# Mutations in a minibinder against an ABM domain-containing protein

The target is an ABM domain-containing protein from Chloroflexota.

Target sequence: MFVQVSHIEIFPDKLKQIKSIFRESVLPIIESQDGFVKFHLYTNEKNNTIVVNSFWDSEESIERVFNSGIYQDQVTKFEKLFASSPIRNVYEVSI

Starting binder: SEERKRRLERIYERVERFAKGAIKEIEKTIKEGGKGAEERLEELFFRLFMRFSAMEFIAREIANA

Co-folded model of the target and the binder:
């Protein structure tokens, strides 16, 4: 099992809107992809950051979805809510 | 497969329900008006745009299933 981790800075007072859009629009898109396992959104109101963890059955599933452009399309649609470009990393789930 | 197509249709229906909910909130905001209505409408229309974008994406997945 592999996890794609995105660390993102959000503009002040946009966290509630971000949570709603992730639940209503982003998660359905990610759930539709083969190999999807689970998704967690972490929020920190003190520093206006989020961490987006999506879990997949394989690294190949992450690569396929990323190469399809889904991730980049979502980042573009969020550009007015993101204070910085996302920092994206991929990890194997070891335990 | 038919199982994948049915799963995608259920996801589409969920996003469709979210979109219908946003439309109802917009109608209510127009009817009530008042201070902050323009800002609220801007937020609601952006959420609706994101929901329609998700619906389009999933509808294309269904068509290719």
């Amino acid at each position: 099992m592999f996890v794609q981790v995105s660390h993102i800075e959000i503009f002040p007072d946009k966290l509630k809107q971000i949570k709603s859009i992730f639940r209503e629009s982003v998660l359905p898109i990610i759930e539709s992809q083969d190999g999807f396992v689970k998704f967690h959104l972490y929020t920190n109101e003190k520093n206006n950051t989020i961490v987006v963890n999506s879990f997949w059955d394989s690294e190949e599933s992450i690569e396929r979805v990323f190469n399809s452009g889904i991730y980049q399309d979502q980042v573009t649609k969020f550009e007015k809510l993101f204070a910085s470009s996302p920092i994206r990393n991929v990890y194997e789930v070891s335990i | 497969s038919e199982e994948r197509k049915r799963r995608l249709e259920r996801i589409y229906e969920r996003v469709e329900r979210f979109a219908k909910g946003a439309i109802k909130e917009i109608e209510k905001t127009i009817k009530e008006g008042g201070k902050g209505a323009e800002e609220r409408l801007e937020e609601l229309f952006f959420r609706l745009f994101m929901r329609f974008s998700a619906m389009e994406f999933i509808a294309r997945e269904i068509a290719n299933a």

Every structure here is a prediction, and every outcome is inferred from those structures rather than measured.

## Round 1: M50->R and F57->Y

This pair, on the binder's second helix, is predicted to be damaging. M50 rests against the target's I21, K77 and F78, whereas arginine keeps I21 but turns toward S20 and E24. Tyrosine trades phenylalanine's contact with target I70 for a hydrogen bond to Q33. The new polar bonds apparently cannot repay the lost packing, and the starting design remains the incumbent.

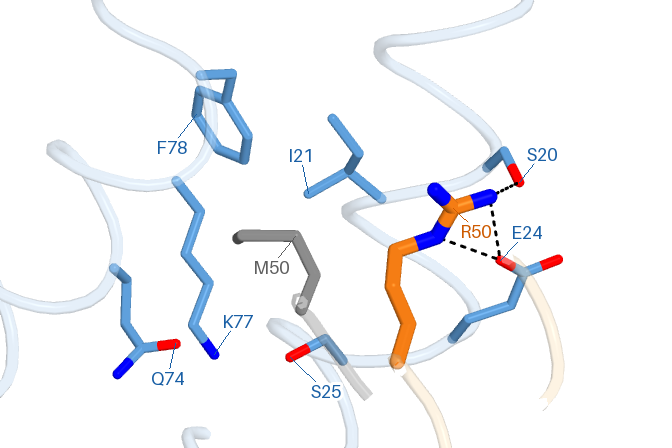
M50->R beside target S20, I21, E24, K77 and F78, with the old side chain gray, the new one orange and target residues blue. Only one of the repeated predictions is pictured each time, with dashes for its possible hydrogen bonds; the description keeps to bonds found in a majority of the models.

## Round 2: F49->Y and S53->E

Predicted affinity rises with these second-helix mutations. Previously, F49 has no steady target contact and S53 only grazes the target's K77. Now glutamate forms a salt bridge with that lysine and tyrosine brushes it. Engaging K77 plausibly helps, and both mutations enter the incumbent.

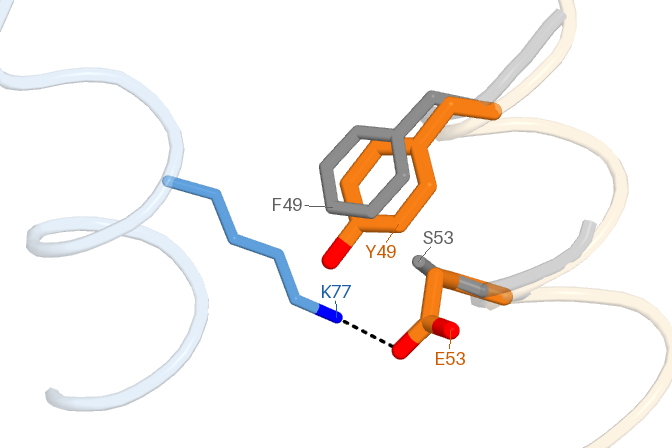
S53->E and F49->Y beside target K77.

## Round 3: F18->M and F57->V

These mutations are expected to enhance affinity, and both are kept. On the first helix, methionine lies against target E24 as phenylalanine did. On the second, valine retains target I29 but gives up Q33 and I70, while binder I58 and E61 gain contact with target S32. Removing the ring may let this end of the helix settle closer.

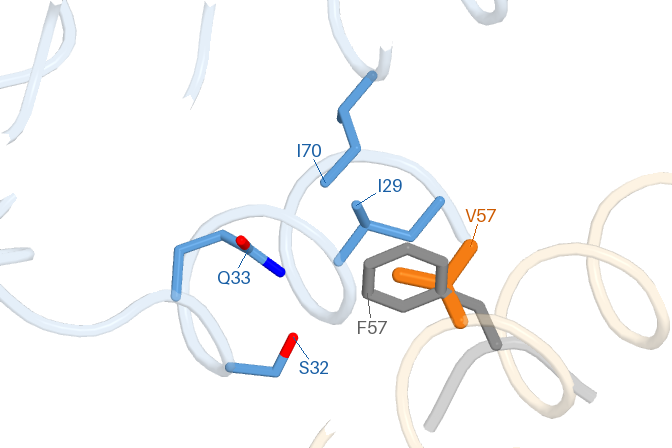
F57->V with target I29, S32, Q33 and I70.

## Round 4: R51->A and E53->S

This second-helix pair is superior by the score and is carried forward. Salt bridges to the target's E24 and K77 disappear, although A51 makes a backbone hydrogen bond with target S25 and the restored serine still touches K77. Neither bridge seems essential, and shorter side chains may permit a snugger fit.

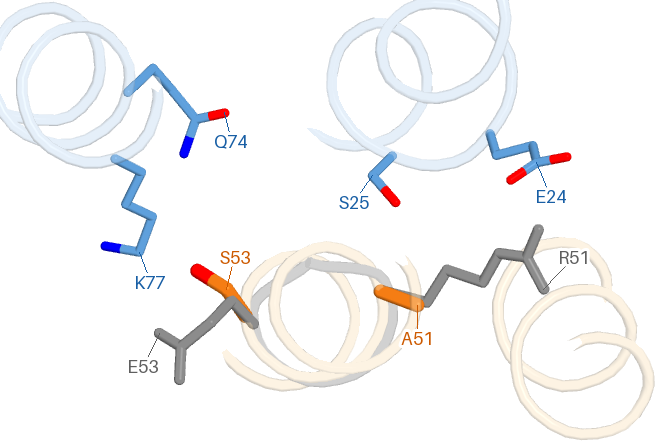
R51->A and E53->S near target E24, S25, Q74 and K77.

## Round 5: M50->N and E61->Q

Predicted affinity falls sharply, so the incumbent stands. Asparagine keeps methionine's contact with target F78 but loses I21 and K77. Farther along the second helix, glutamine hydrogen-bonds to target S32 in place of glutamate's bond to Q33. The likelier cause is the short, polar asparagine, which leaves a largely nonpolar site underfilled.

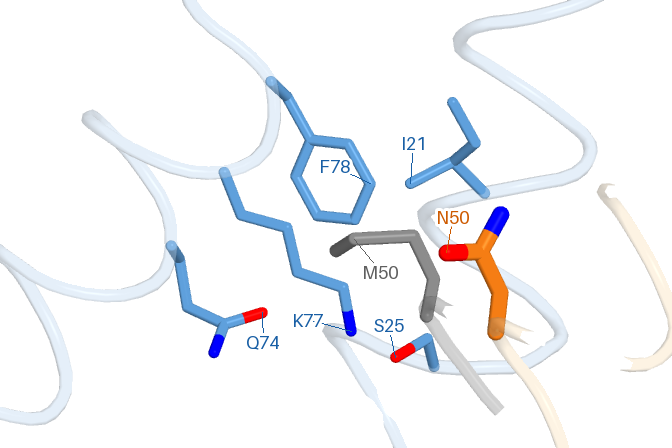
M50->N among target I21, S25, Q74, K77 and F78.

## Round 6: R4->A and A54->V

The pair is predicted to be severely damaging and is discarded. In the incumbent, R4 on the first helix pairs with target D34, and A54 on the second nestles against target S25 and I29. The variant cannot be placed reliably on the target. Crowding by the branched valine, loss of the salt bridge, or both could be responsible.

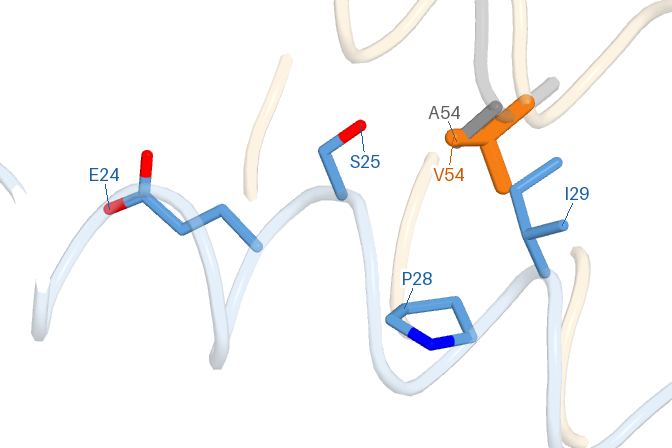
A54->V near target E24, S25, P28 and I29.

## Round 7: R14->M and A51->G

Predicted affinity decreases steeply, and neither mutation is retained. On the first helix, methionine forfeits arginine's salt bridge to target E31 and only skims P28 and E31. Glycine loses alanine's backbone hydrogen bond with target S25, and its flexibility may also weaken the second helix.

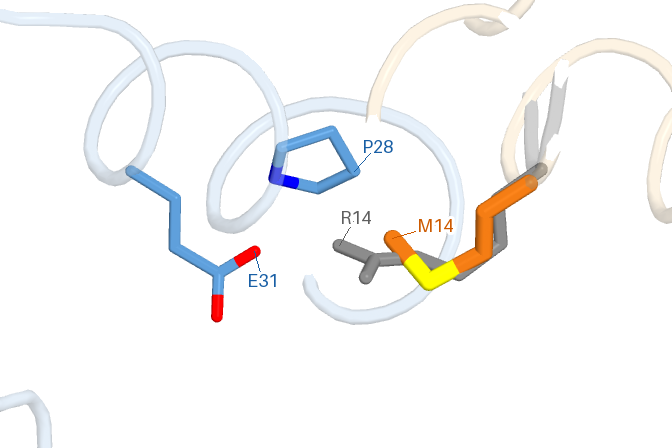
R14->M beside target P28 and E31.

## Round 8: A22->I and E61->L

These mutations are predicted to be advantageous and join the incumbent. Isoleucine reaches from the first helix to target E24, where alanine made no lasting contact. Near the end of the second helix, leucine exchanges a hydrogen bond to target Q33 for packing against S32. Binder M18, F46 and R47 also pick up target R23, F78 and S20, respectively, suggesting that broader packing drives the gain.

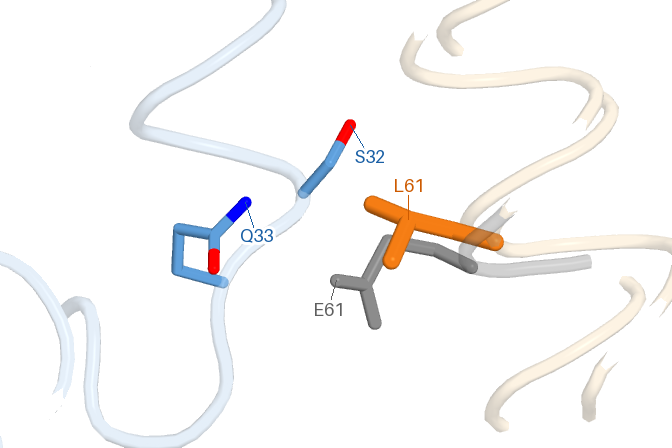
E61->L beside target S32 and Q33.

## Round 9: V15->L and Y49->E

The variant is far inferior by the score and is set aside. Leucine on the first helix touches target P28 just as valine does. Glutamate on the second loses tyrosine's packing against target K77 without forming a salt bridge, and neighboring M50 withdraws from target S25 and Q74. Either the missing ring or the bulkier leucine could disturb the fit.

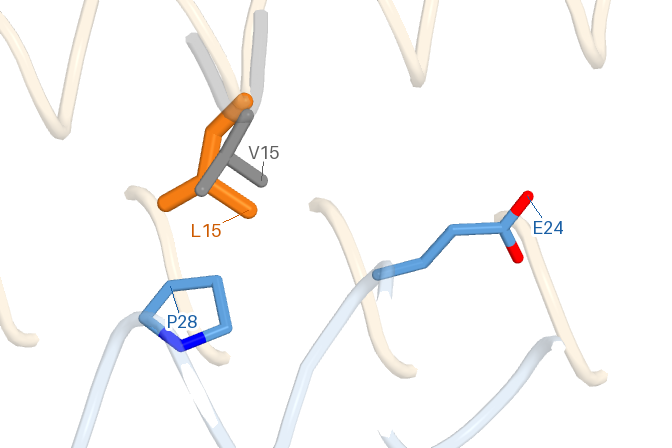
V15->L near target E24 and P28.

## Round 10: I30->K and F52->Y

This pair is predicted to be tolerated, with essentially no change, and the incumbent stays. Neither position 30 on the first helix nor position 52 on the second contacts the target consistently, before or after mutation, which probably explains the indifference.

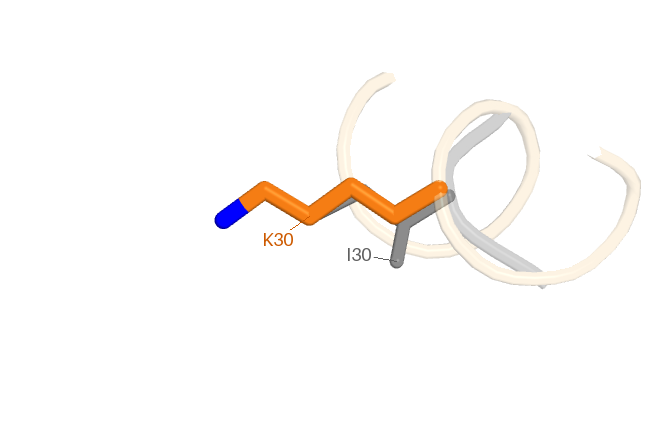
I30->K, with no target residue near enough to be drawn.

## Round 11: I11->L and V57->D

These mutations are expected to reduce affinity greatly and are dropped. On the first helix, leucine keeps isoleucine's contact with target E31 but shifts from P28 to S32. Aspartate hydrogen-bonds to target Q74, yet puts a charge against hydrophobic I29, where valine sat. That mismatch may be costly, and binder M50 also loses its hold on target S25.

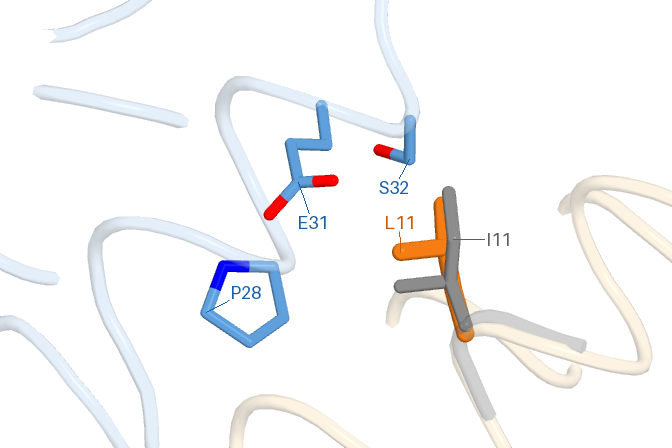
I11->L with target P28, E31 and S32.

## Round 12: M50->Q and A54->F

Predicted affinity falls a long way, leaving the incumbent in place, and no dependable binding arrangement emerges. The incumbent's M50 spans target I21, S25, Q74, K77 and F78, while A54 fits against S25 and I29. Glutamine presumably suits the first site poorly, and a phenyl ring probably overfills the second.

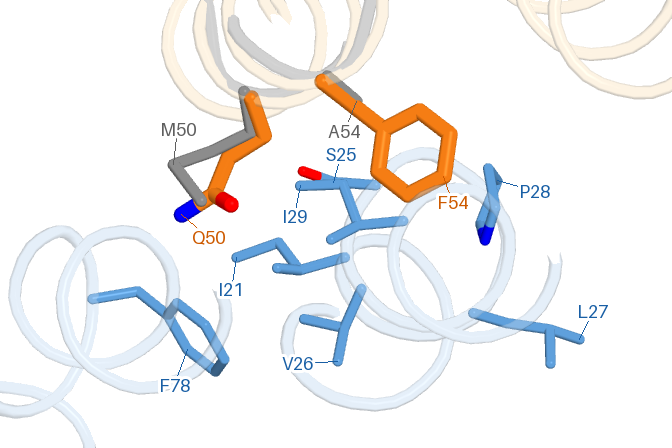
M50->Q and A54->F laid onto the earlier design's pose, near target I21, S25, I29 and F78.

## Round 13: L8->A and E43->K

The pair is inferior by the score and is not adopted. Alanine on the first helix preserves little of leucine's packing against target S32. On the second, glutamate merely grazes target Q17, whereas lysine approaches target K14. Lost packing and repulsion between like charges may both contribute.

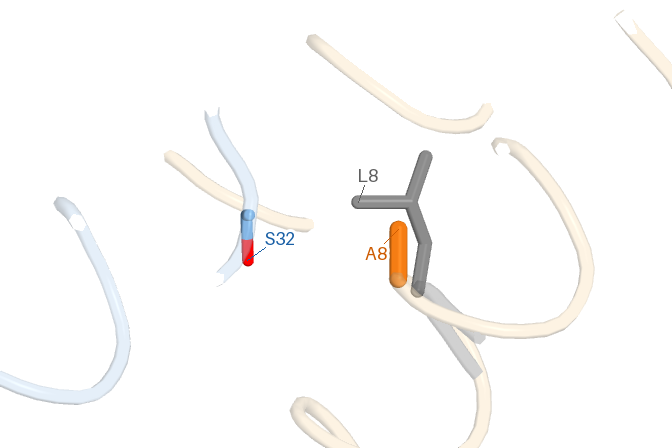
L8->A beside target S32.

## Round 14: M18->Y and I22->H

Predicted affinity is about unchanged by these first-helix mutations, and the incumbent is retained. Tyrosine keeps methionine's contact with target E24 but loses R23, while histidine replaces isoleucine's packing on E24 with a hydrogen bond. This edge of the interface appears to accept either kind of interaction.

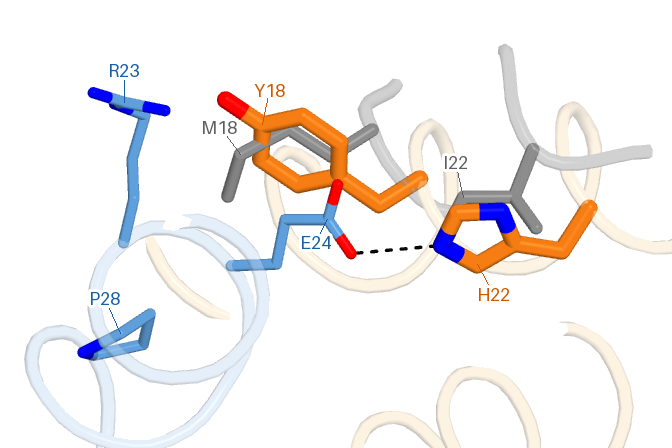
M18->Y and I22->H near target R23, E24 and P28.

## Round 15: A54->E and L61->W

This second-helix pair is predicted to be strongly damaging and is rejected. Alanine's fit against target S25 and I29 and leucine's against S32 give way to a complex too uncertain to interpret. Every enlargement of position 54 shares this result, which points to limited room there, although each comes with another mutation.

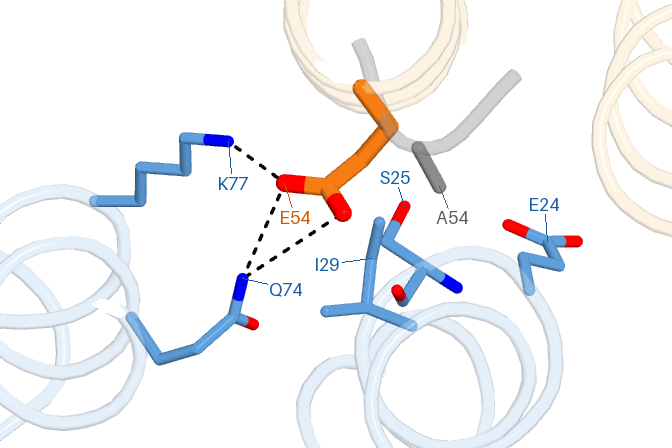
A54->E near target E24, S25, I29, Q74 and K77.

## Round 16: I11->Y and Y49->W

Predicted affinity decreases, so the incumbent holds. Tyrosine keeps isoleucine's contacts with target P28 and E31 and adds S32, while tryptophan still lies on target K77. However, binder R7 loses its hydrogen bond to the E31 backbone, L8 leaves S32, and S53 releases target Q74. The larger rings may displace their neighbors.

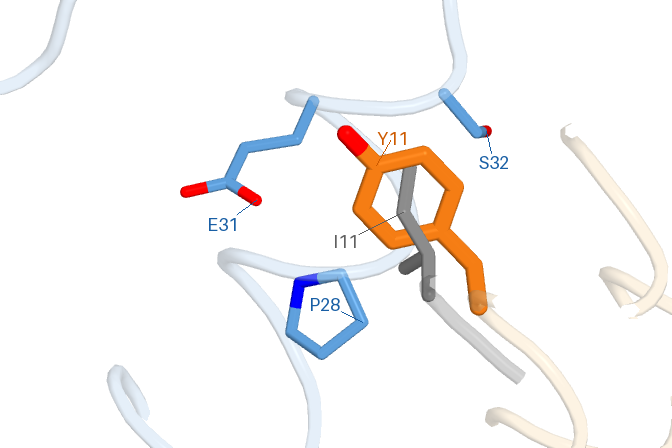
I11->Y with target P28, E31 and S32.

## Round 17: I22->E and M50->F

These mutations are expected to reduce affinity substantially and are not kept. Glutamate replaces isoleucine's packing with a negative charge near the target's acidic E24. Phenylalanine preserves most of methionine's contacts but loses target Q74, as does binder S53. Repulsion and a rigid ring's poorer fit are both plausible causes.

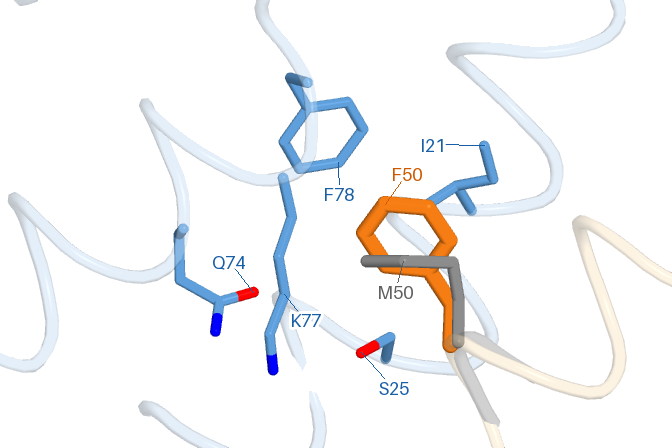
M50->F among target I21, S25, Q74, K77 and F78.

## The resulting design

The best design is the incumbent from round 8, carrying F18->M, A22->I, F49->Y, R51->A, F57->V and E61->L. It is far superior to the start by the score, and its interface is predicted with confidence.

Final binder: SEERKRRLERIYERVERMAKGIIKEIEKTIKEGGKGAEERLEELFFRLYMAFSAMEVIARLIANA

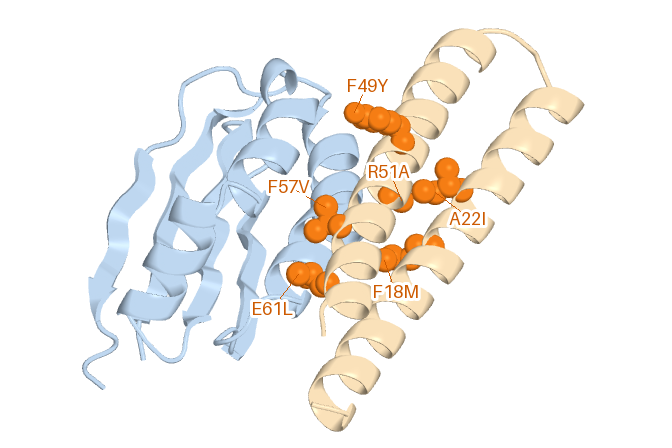
The whole final complex, with the target pale blue, the binder pale orange and side chains that differ from the start as orange spheres.

## What the target wants from a binder

Because mutations come in pairs, individual preferences remain inferences. At the center, the predictions favor a flexible, nonpolar methionine at binder position 50, against target I21, S25, Q74, K77 and F78, with F46 alongside. They also favor small residues, namely alanine at 51 and 54 and valine at 57, with the latter two against target I29. Binder Y49 and S53 flank target K77.

Aliphatic side chains at binder positions 8, 11, 15, 58 and 61 cover the target surface around P28 and S32. Binder arginines complement the target's acidic residues, with R4 and R7 at D34, R14 at E31 and R47 at E24. Positions 18 and 22 seem to accept nonpolar or uncharged polar side chains near target E24.

The predictions disfavor replacing binder M50, enlarging A54 or I11, and placing glycine at 51. They likewise argue against acidic residues at 22, 49 or 57, lysine at 43, and trading close packing for extra polar bonds in the center.